# Antibody Fv design against a TRAM domain-containing protein

The target was a TRAM domain-containing protein from unclassified Halobacteriales.

Target sequence: MSLTERGATNTADANTEAGAETYRVVDAMDETGRMTVRAADGTSYTVVGTADRRISERLTDRAPGATVRLELSPAPSGTGYVVGRVLPGGLPAL

Starting Fv: VH: EVQLLESGGGLVQPGGSLRLSCAASGFTFSDNLMSWVRQAPGKGLEWVSAISGREGTTYYADSVKGRFTISRDNSKNTLYLQMNSLRAEDTAVYYCAKDNYLLGAITFWGQGTLVTVSS VL: DIVMTQSPDSLAVSLGERATINCKSSQSLVYSSDGSNFVAWYQQKPGQPPKLLIYWNKRRASGVPDRFSGSGSGTDFTLTISSLQAEDVAVYYCQQDYNNRLTFGQGTKVEIK

Backbone model:
Amino acid sequence: MSLTERGATNTADANTEAGAETYRVVDAMDETGRMTVRAADGTSYTVVGTADRRISERLTDRAPGATVRLELSPAPSGTGYVVGRVLPGGLPAL
Amino acid sequence: EVQLLESGGGLVQPGGSLRLSCAASGFTFSDNLMSWVRQAPGKGLEWVSAISGREGTTYYADSVKGRFTISRDNSKNTLYLQMNSLRAEDTAVYYCAKDNYLLGAITFWGQGTLVTVSS
Amino acid sequence: DIVMTQSPDSLAVSLGERATINCKSSQSLVYSSDGSNFVAWYQQKPGQPPKLLIYWNKRRASGVPDRFSGSGSGTDFTLTISSLQAEDVAVYYCQQDYNNRLTFGQGTKVEIK
Repeated sequence: MSLTERGATNTADANTEAGAETYRVVDAMDETGRMTVRAADGTSYTVVGTADRRISERLTDRAPGATVRLELSPAPSGTGYVVGRVLPGGLPAL
Repeated sequence: EVQLLESGGGLVQPGGSLRLSCAASGFTFSDNLMSWVRQAPGKGLEWVSAISGREGTTYYADSVKGRFTISRDNSKNTLYLQMNSLRAEDTAVYYCAKDNYLLGAITFWGQGTLVTVSS
Repeated sequence: DIVMTQSPDSLAVSLGERATINCKSSQSLVYSSDGSNFVAWYQQKPGQPPKLLIYWNKRRASGVPDRFSGSGSGTDFTLTISSLQAEDVAVYYCQQDYNNRLTFGQGTKVEIK
């Protein structure tokens, strides 16, 4: 069973922007700039864009399983998320 | 302070159904991945199913897919497992588990509830 | 699914001596460019649920004594108990989380010789 949300609208809490949070990469960034990341609770977020090209360049080589700390915002289209920042961060705490 | 308390186990005939419950406390239930893991008597651990905290996405082991349904009620801090079409090989202690996707690990286990499937 | 194979199935060790448990995955678990491995180890004492000892291959969970350590990479992983204590009598399980599906090794029973 696939653990990624493919082409579907994310159902994460729509009342607030996702703040800085740690995610694990599920599907690496593809040639169209889309990637899938997942939070500790198992919620998947489809990234459909980045705030600028430098963010894309930092994310493009992140393999599945890598952890990344991101600020995500809902995309203006209403489908998927845009990465506003990539932040430094250590391993998740228990 | 974290507590997970399973209930609903018992003796059932092959082909029967049971519903397991797990009452959770001591953490923000809706922010956590929850899983069921089972252990047949004298045997090892087998992951059964998981459900995400915020969006409720479900995942199943192939051995139970189509027969078991995981669900949660975040307003009641309760995890459920509906088990249908039970088979002898489903006999096990079923553990409720607080899972963490970033760690790839279960951080807390309940005490378990025994399901026996026997004619 | 990825098969996790533990060895030995059982192990008898004198108090204060080193216990070594091996776990081998059917395919590589090197998942990210930073070399992280999503391998966990659990301890299960008789009549109790499992308890997390190690996550991310090498990180001890809170409250786990320093005598427990994890090592290895790729397909070969090891749990070491540097000085076995009486309370360490248990079954130990390795676990992987590759492709978001958990699988466990078959377990290794550790006893006092």

All structures and binding outcomes here were computed, not measured.

## CDR-H3 and the target's tail

The first candidate carried H:L103Y, and predicted binding improved. (H: and L: mark the binder's heavy and light chains, each numbered sequentially; unprefixed residues are the target's.) The leucine in CDR-H3 had rested on P92 and L94. Tyrosine lay against L91 and L94 and hydrogen-bonded to the P92 backbone, while L:Y55 and L:S62 gained bonds to the L94 backbone. A ring with a polar tip probably suited this tail's mix of greasy side chains and available backbone. This became the current lead.

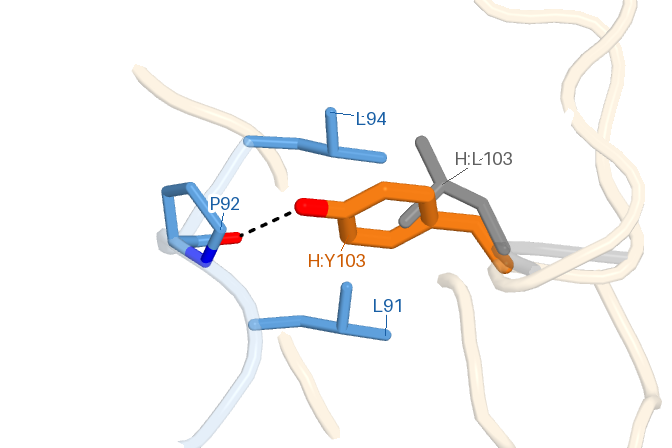
H:L103Y beside target L91, P92 and L94, with the old side chain gray, the new one orange and the target blue. Only one of the repeated predictions is pictured each time, with dashes for its possible hydrogen bonds; some don't hold up in repeat predictions, and the text doesn't count them.

## The light chain around R24 and R38

After L:F38L and L:N100L, the binder was predicted to bind tighter. In CDR-L1, the smaller L:L38 kept its contact with R24 but lost G65. In CDR-L3, L:L100 reached G42 as well as R38, which the asparagine had already touched. That extra nonpolar coverage may have helped, though the changes were not separated. Both were carried forward.

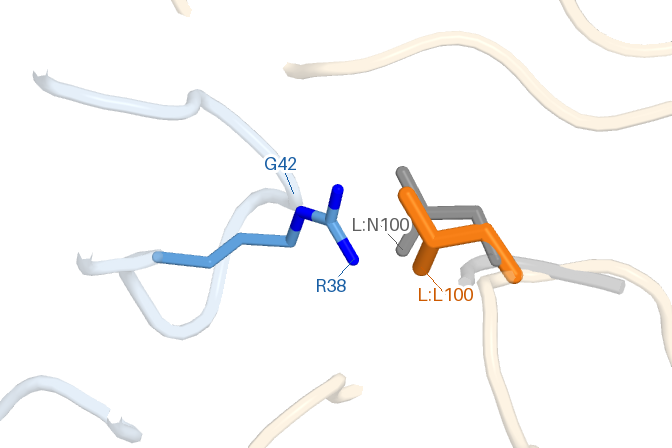
L:N100L with target R38 and G42.

With L:L38Y and L:Y98E, the modelled grip improved. L:Y38 recovered the G65 contact and added a hydrogen bond to its backbone. L:Y98 had made no consistent contact, whereas L:E98 bonded to R24 through its backbone, as L:D97 now did too. Negative charge near an arginine is plausibly helpful, but the glutamate showed no salt bridge. Both changes entered the current lead.

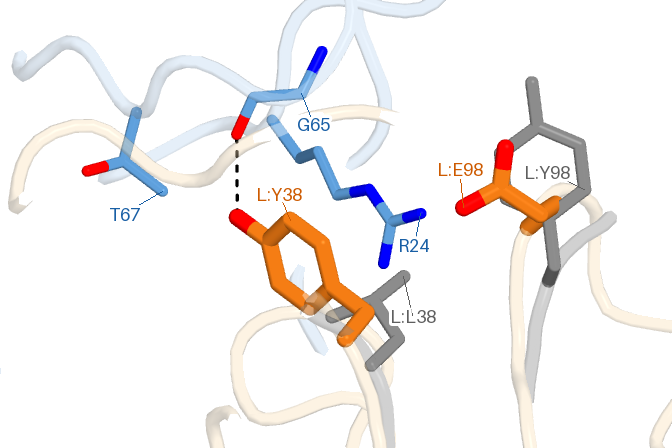
L:L38Y and L:Y98E near target R24, G65 and T67.

## The central patch and its rim

The next candidate paired H:Y101Q with L:L100S, and predicted binding worsened. H:Y101 had packed against R24, R38 and A40 and hydrogen-bonded to both arginines. Glutamine kept the backbone bonds and touched G42, but lost the side-chain bonds and the packing on R24. Serine only grazed R38. Either change could have left the arginines less well covered, and neither was kept.

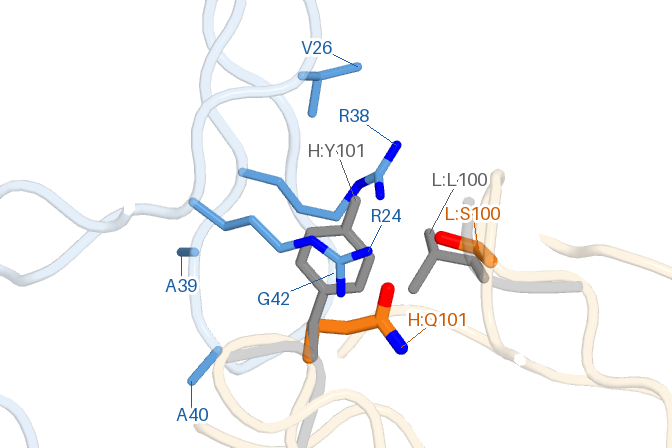
H:Y101Q and L:L100S around target R24, R38, A40 and G42.

After H:N32R and H:Y101R, the binder was expected to bind far more loosely. H:N32 in CDR-H1 had only brushed D41, and its replacement bonded to the A93 backbone. H:R101 lost the tyrosine's side-chain hydrogen bonds and put a positive charge close to R24. Repulsion is a reasonable suspect, although the pairing leaves its share uncertain. The current lead stayed.

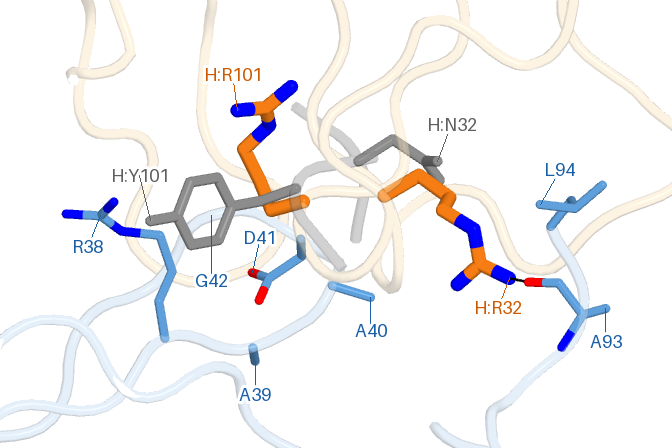
H:Y101R and H:N32R with target R38, A40, D41 and A93.

With H:L33F, the modelled grip was much worse, and the change was dropped. Leucine had sat against D41; phenylalanine touched both D41 and G42, while L:L100 lost G42. The rigid ring may have crowded this loop, but the contacts do not explain so large a fall.

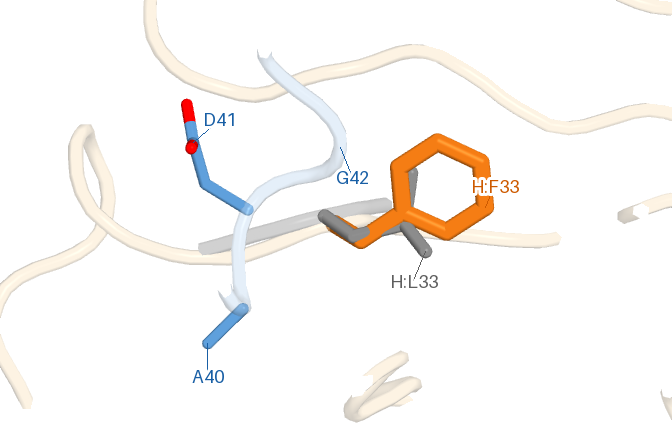
H:L33F beside target A40, D41 and G42.

For L:V30S, predicted binding held about level. Valine had packed against P64 and G65, while serine only skimmed them and R24. This CDR-L1 contact apparently contributed little, and the current lead kept its valine.

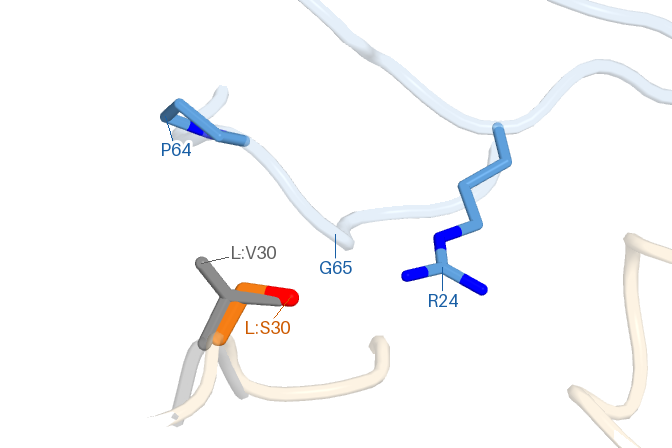
L:V30S near target R24, P64 and G65.

## CDR-H3 and CDR-H2, from the tail to the D41 loop

After H:Y103V, the binder was predicted to bind more loosely. Valine touched P92 and L94 but lost the tyrosine's contact with L91 and its bond to the P92 backbone. Like the original leucine, it offered nonpolar packing without the reach or the hydroxyl, which probably explains why both trailed tyrosine. H:Y103 stayed.

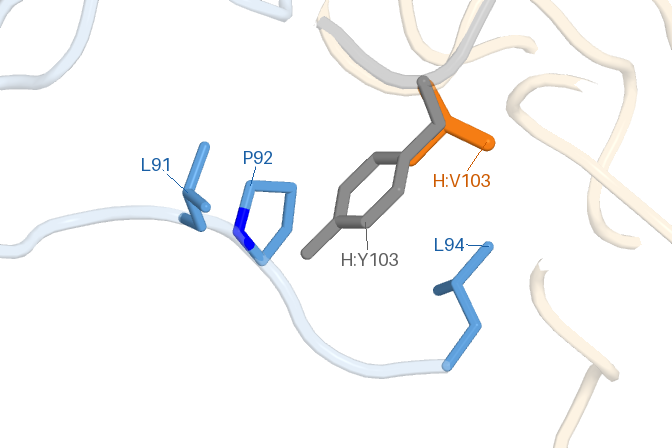
H:Y103V against target L91, P92 and L94.

With H:Y101D, the modelled grip was worse, so the tyrosine was retained. Aspartate formed salt bridges with both R24 and R38 and kept the backbone bonds, yet no longer packed on R24. Charge matching was evidently not enough. A tyrosine can lie along an arginine and hydrogen-bond as well, whereas a short carboxylate covers little surface and is costly to strip of water.

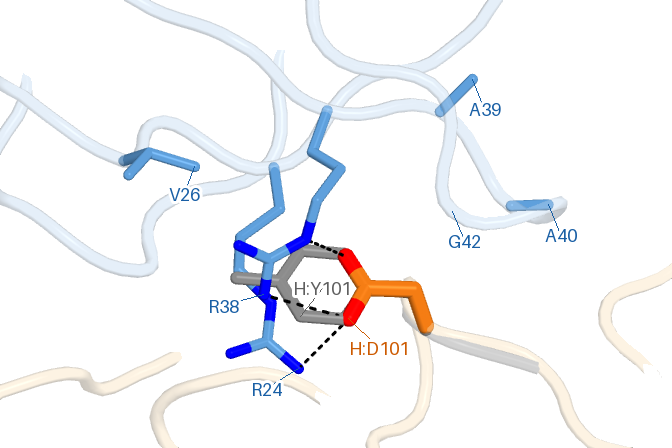
H:Y101D with target R24, R38 and A40.

Combining H:R54Q with H:Y103L made predicted binding far worse. H:R54 in CDR-H2 had formed salt bridges with E21 and D41 and a hydrogen bond with Y45; neutral glutamine kept only the backbone bond to D41. H:L103 made no lasting contact, and the light chain's bonds to L94 disappeared. Two separate anchors seem to have weakened together, so the cost of losing the arginine alone is unknown. Neither change was kept.

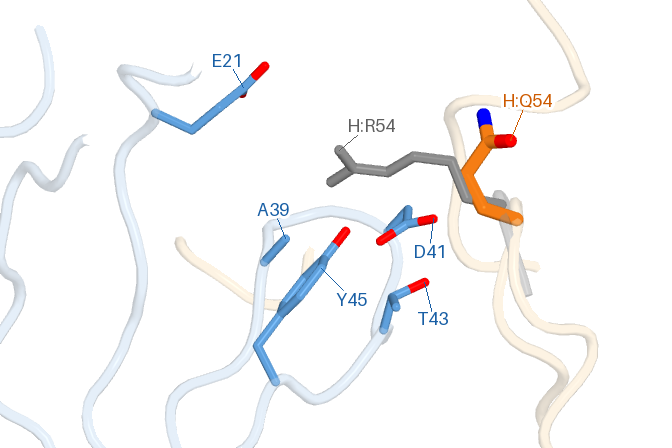
H:R54Q near target E21, D41 and Y45.

## Aromatic side chains in the flanking loops

After L:Y38F, the binder was expected to bind more loosely. Phenylalanine still packed against R24 and G65 but could not hydrogen-bond to the G65 backbone. Since only a hydroxyl was removed, this was good evidence that the bond mattered. The current lead kept L:Y38.

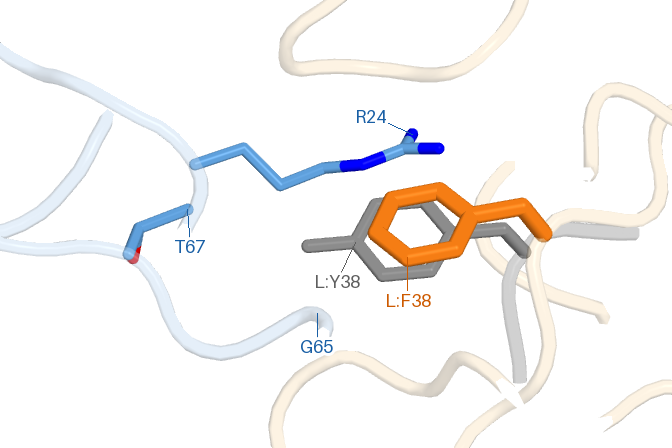
L:Y38F beside target R24, G65 and T67.

With H:L33Y and L:W56Y, the modelled grip was worse, and both were discarded. H:Y33 touched D41 as leucine had, and L:L100 again lost G42, echoing the phenylalanine result. In CDR-L2, L:W56 had leaned on L91, but the smaller tyrosine found no stable contact. Either could have contributed, though the contacts do not show why this pair suffered less than H:L33F alone.

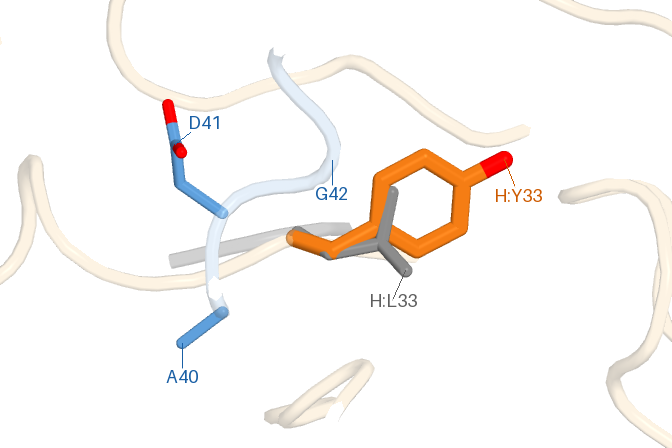
H:L33Y with target A40, D41 and G42.

## Packing and backbone contacts across the loops

For H:L102S with L:L100G, predicted binding worsened sharply. H:L102 had nestled among T22, Y23, R24, A39, A40 and L91, and serine reached only the last two. Glycine gave up the contacts of L:L100 with R38 and G42, and H:Y101 lost its bond to R38. Removing two leucines probably left the center poorly filled. Both leucines stayed in the current lead.

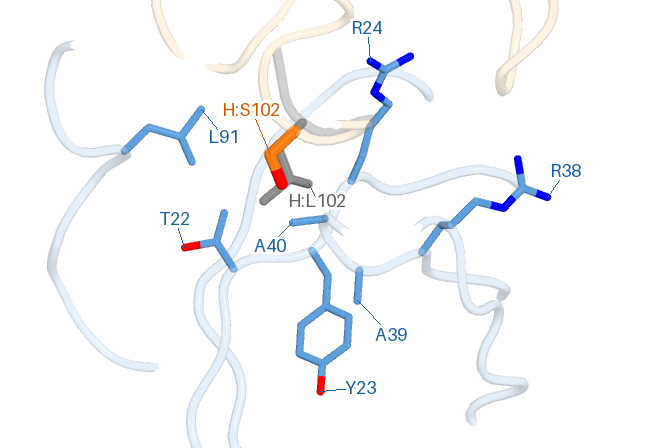
H:L102S among target T22, Y23, R24, A39, A40 and L91.

After H:E55G, the binder was predicted to bind more loosely, so the glutamate stayed. It had rested against T43, a contact glycine lost, and neighboring H:R54 lost its salt bridge with E21. A more flexible CDR-H2 may have held that arginine less well.

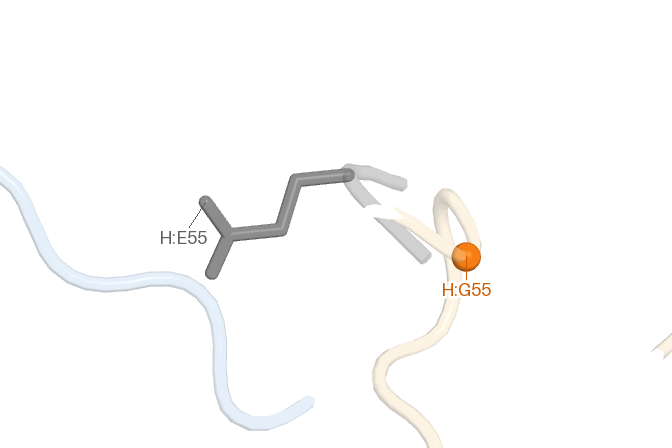
H:E55G, with the old binder laid onto the new pose and no target residue close enough to draw.

With H:Y101I and H:Y103L, the modelled grip was far worse. Isoleucine still touched R38 and A40 but lost the packing on R24, the side-chain bonds to both arginines and the backbone pairing with A40. H:L103 touched only L94, and CDR-H2 lost bonds to D41 and E21. Aliphatic side chains apparently could not replace this pair of tyrosines, and neither change was kept.

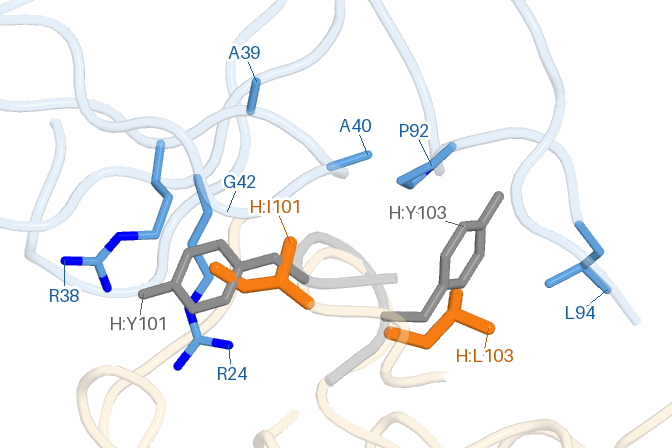
H:Y101I and H:Y103L with target R24, R38, A40, P92 and L94.

For H:S52P with L:Y31F, predicted binding was about unchanged. Proline touched G42 just as serine had in CDR-H2. L:Y31 had only grazed P64, G65 and A66, while phenylalanine packed on V26, P64 and G65. The closer packing brought no clear net benefit, and the current lead stood.

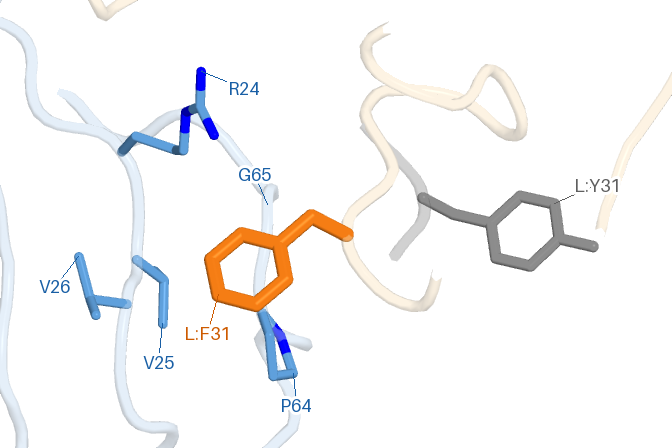
L:Y31F near target V26, P64 and G65, with the old binder laid onto the new pose.

## The whole interface

The best design was the third candidate, which differed from the start by H:L103Y, L:F38Y, L:Y98E and L:N100L. It was predicted to bind far better than the starting Fv, with a confidently modelled interface.

Final Fv: VH: EVQLLESGGGLVQPGGSLRLSCAASGFTFSDNLMSWVRQAPGKGLEWVSAISGREGTTYYADSVKGRFTISRDNSKNTLYLQMNSLRAEDTAVYYCAKDNYLYGAITFWGQGTLVTVSS VL: DIVMTQSPDSLAVSLGERATINCKSSQSLVYSSDGSNYVAWYQQKPGQPPKLLIYWNKRRASGVPDRFSGSGSGTDFTLTISSLQAEDVAVYYCQQDENLRLTFGQGTKVEIK

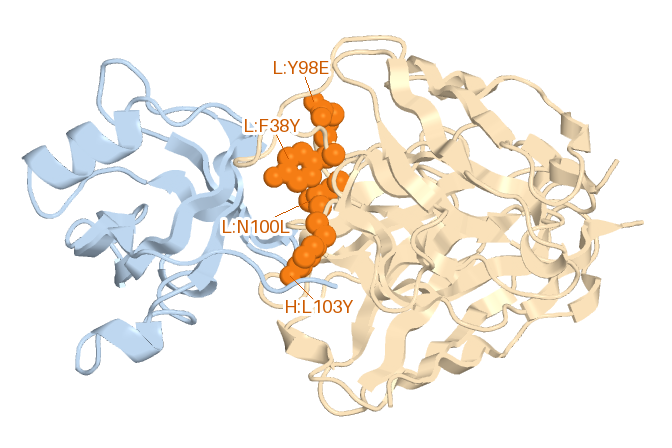
The final complex, with the target pale blue, the binder pale orange and the side chains that differ from the start as orange spheres.

The predictions favored tyrosine wherever packing and a hydrogen bond were both available: H:Y101 across R24 and R38, H:Y103 along the L91 to L94 tail, and L:Y38 against R24 and the G65 backbone. They also favored leucine at H:102 and L:100 for nonpolar filling, H:R54 facing acidic E21 and D41, and H:E55 beside it. The evidence for H:L102, L:L100 and H:R54, as for L:W56 and L:E98, came only from paired changes.

The modelled results argued against rings at H:33, glycine at H:55, aliphatic residues at H:103 and any tested replacement of H:Y101, even one with complementary charge. L:30, and H:52 and L:31 as a pair, looked more tolerant. Overall, the predictions favored side chains that covered this target's arginines and tail while hydrogen-bonding to them.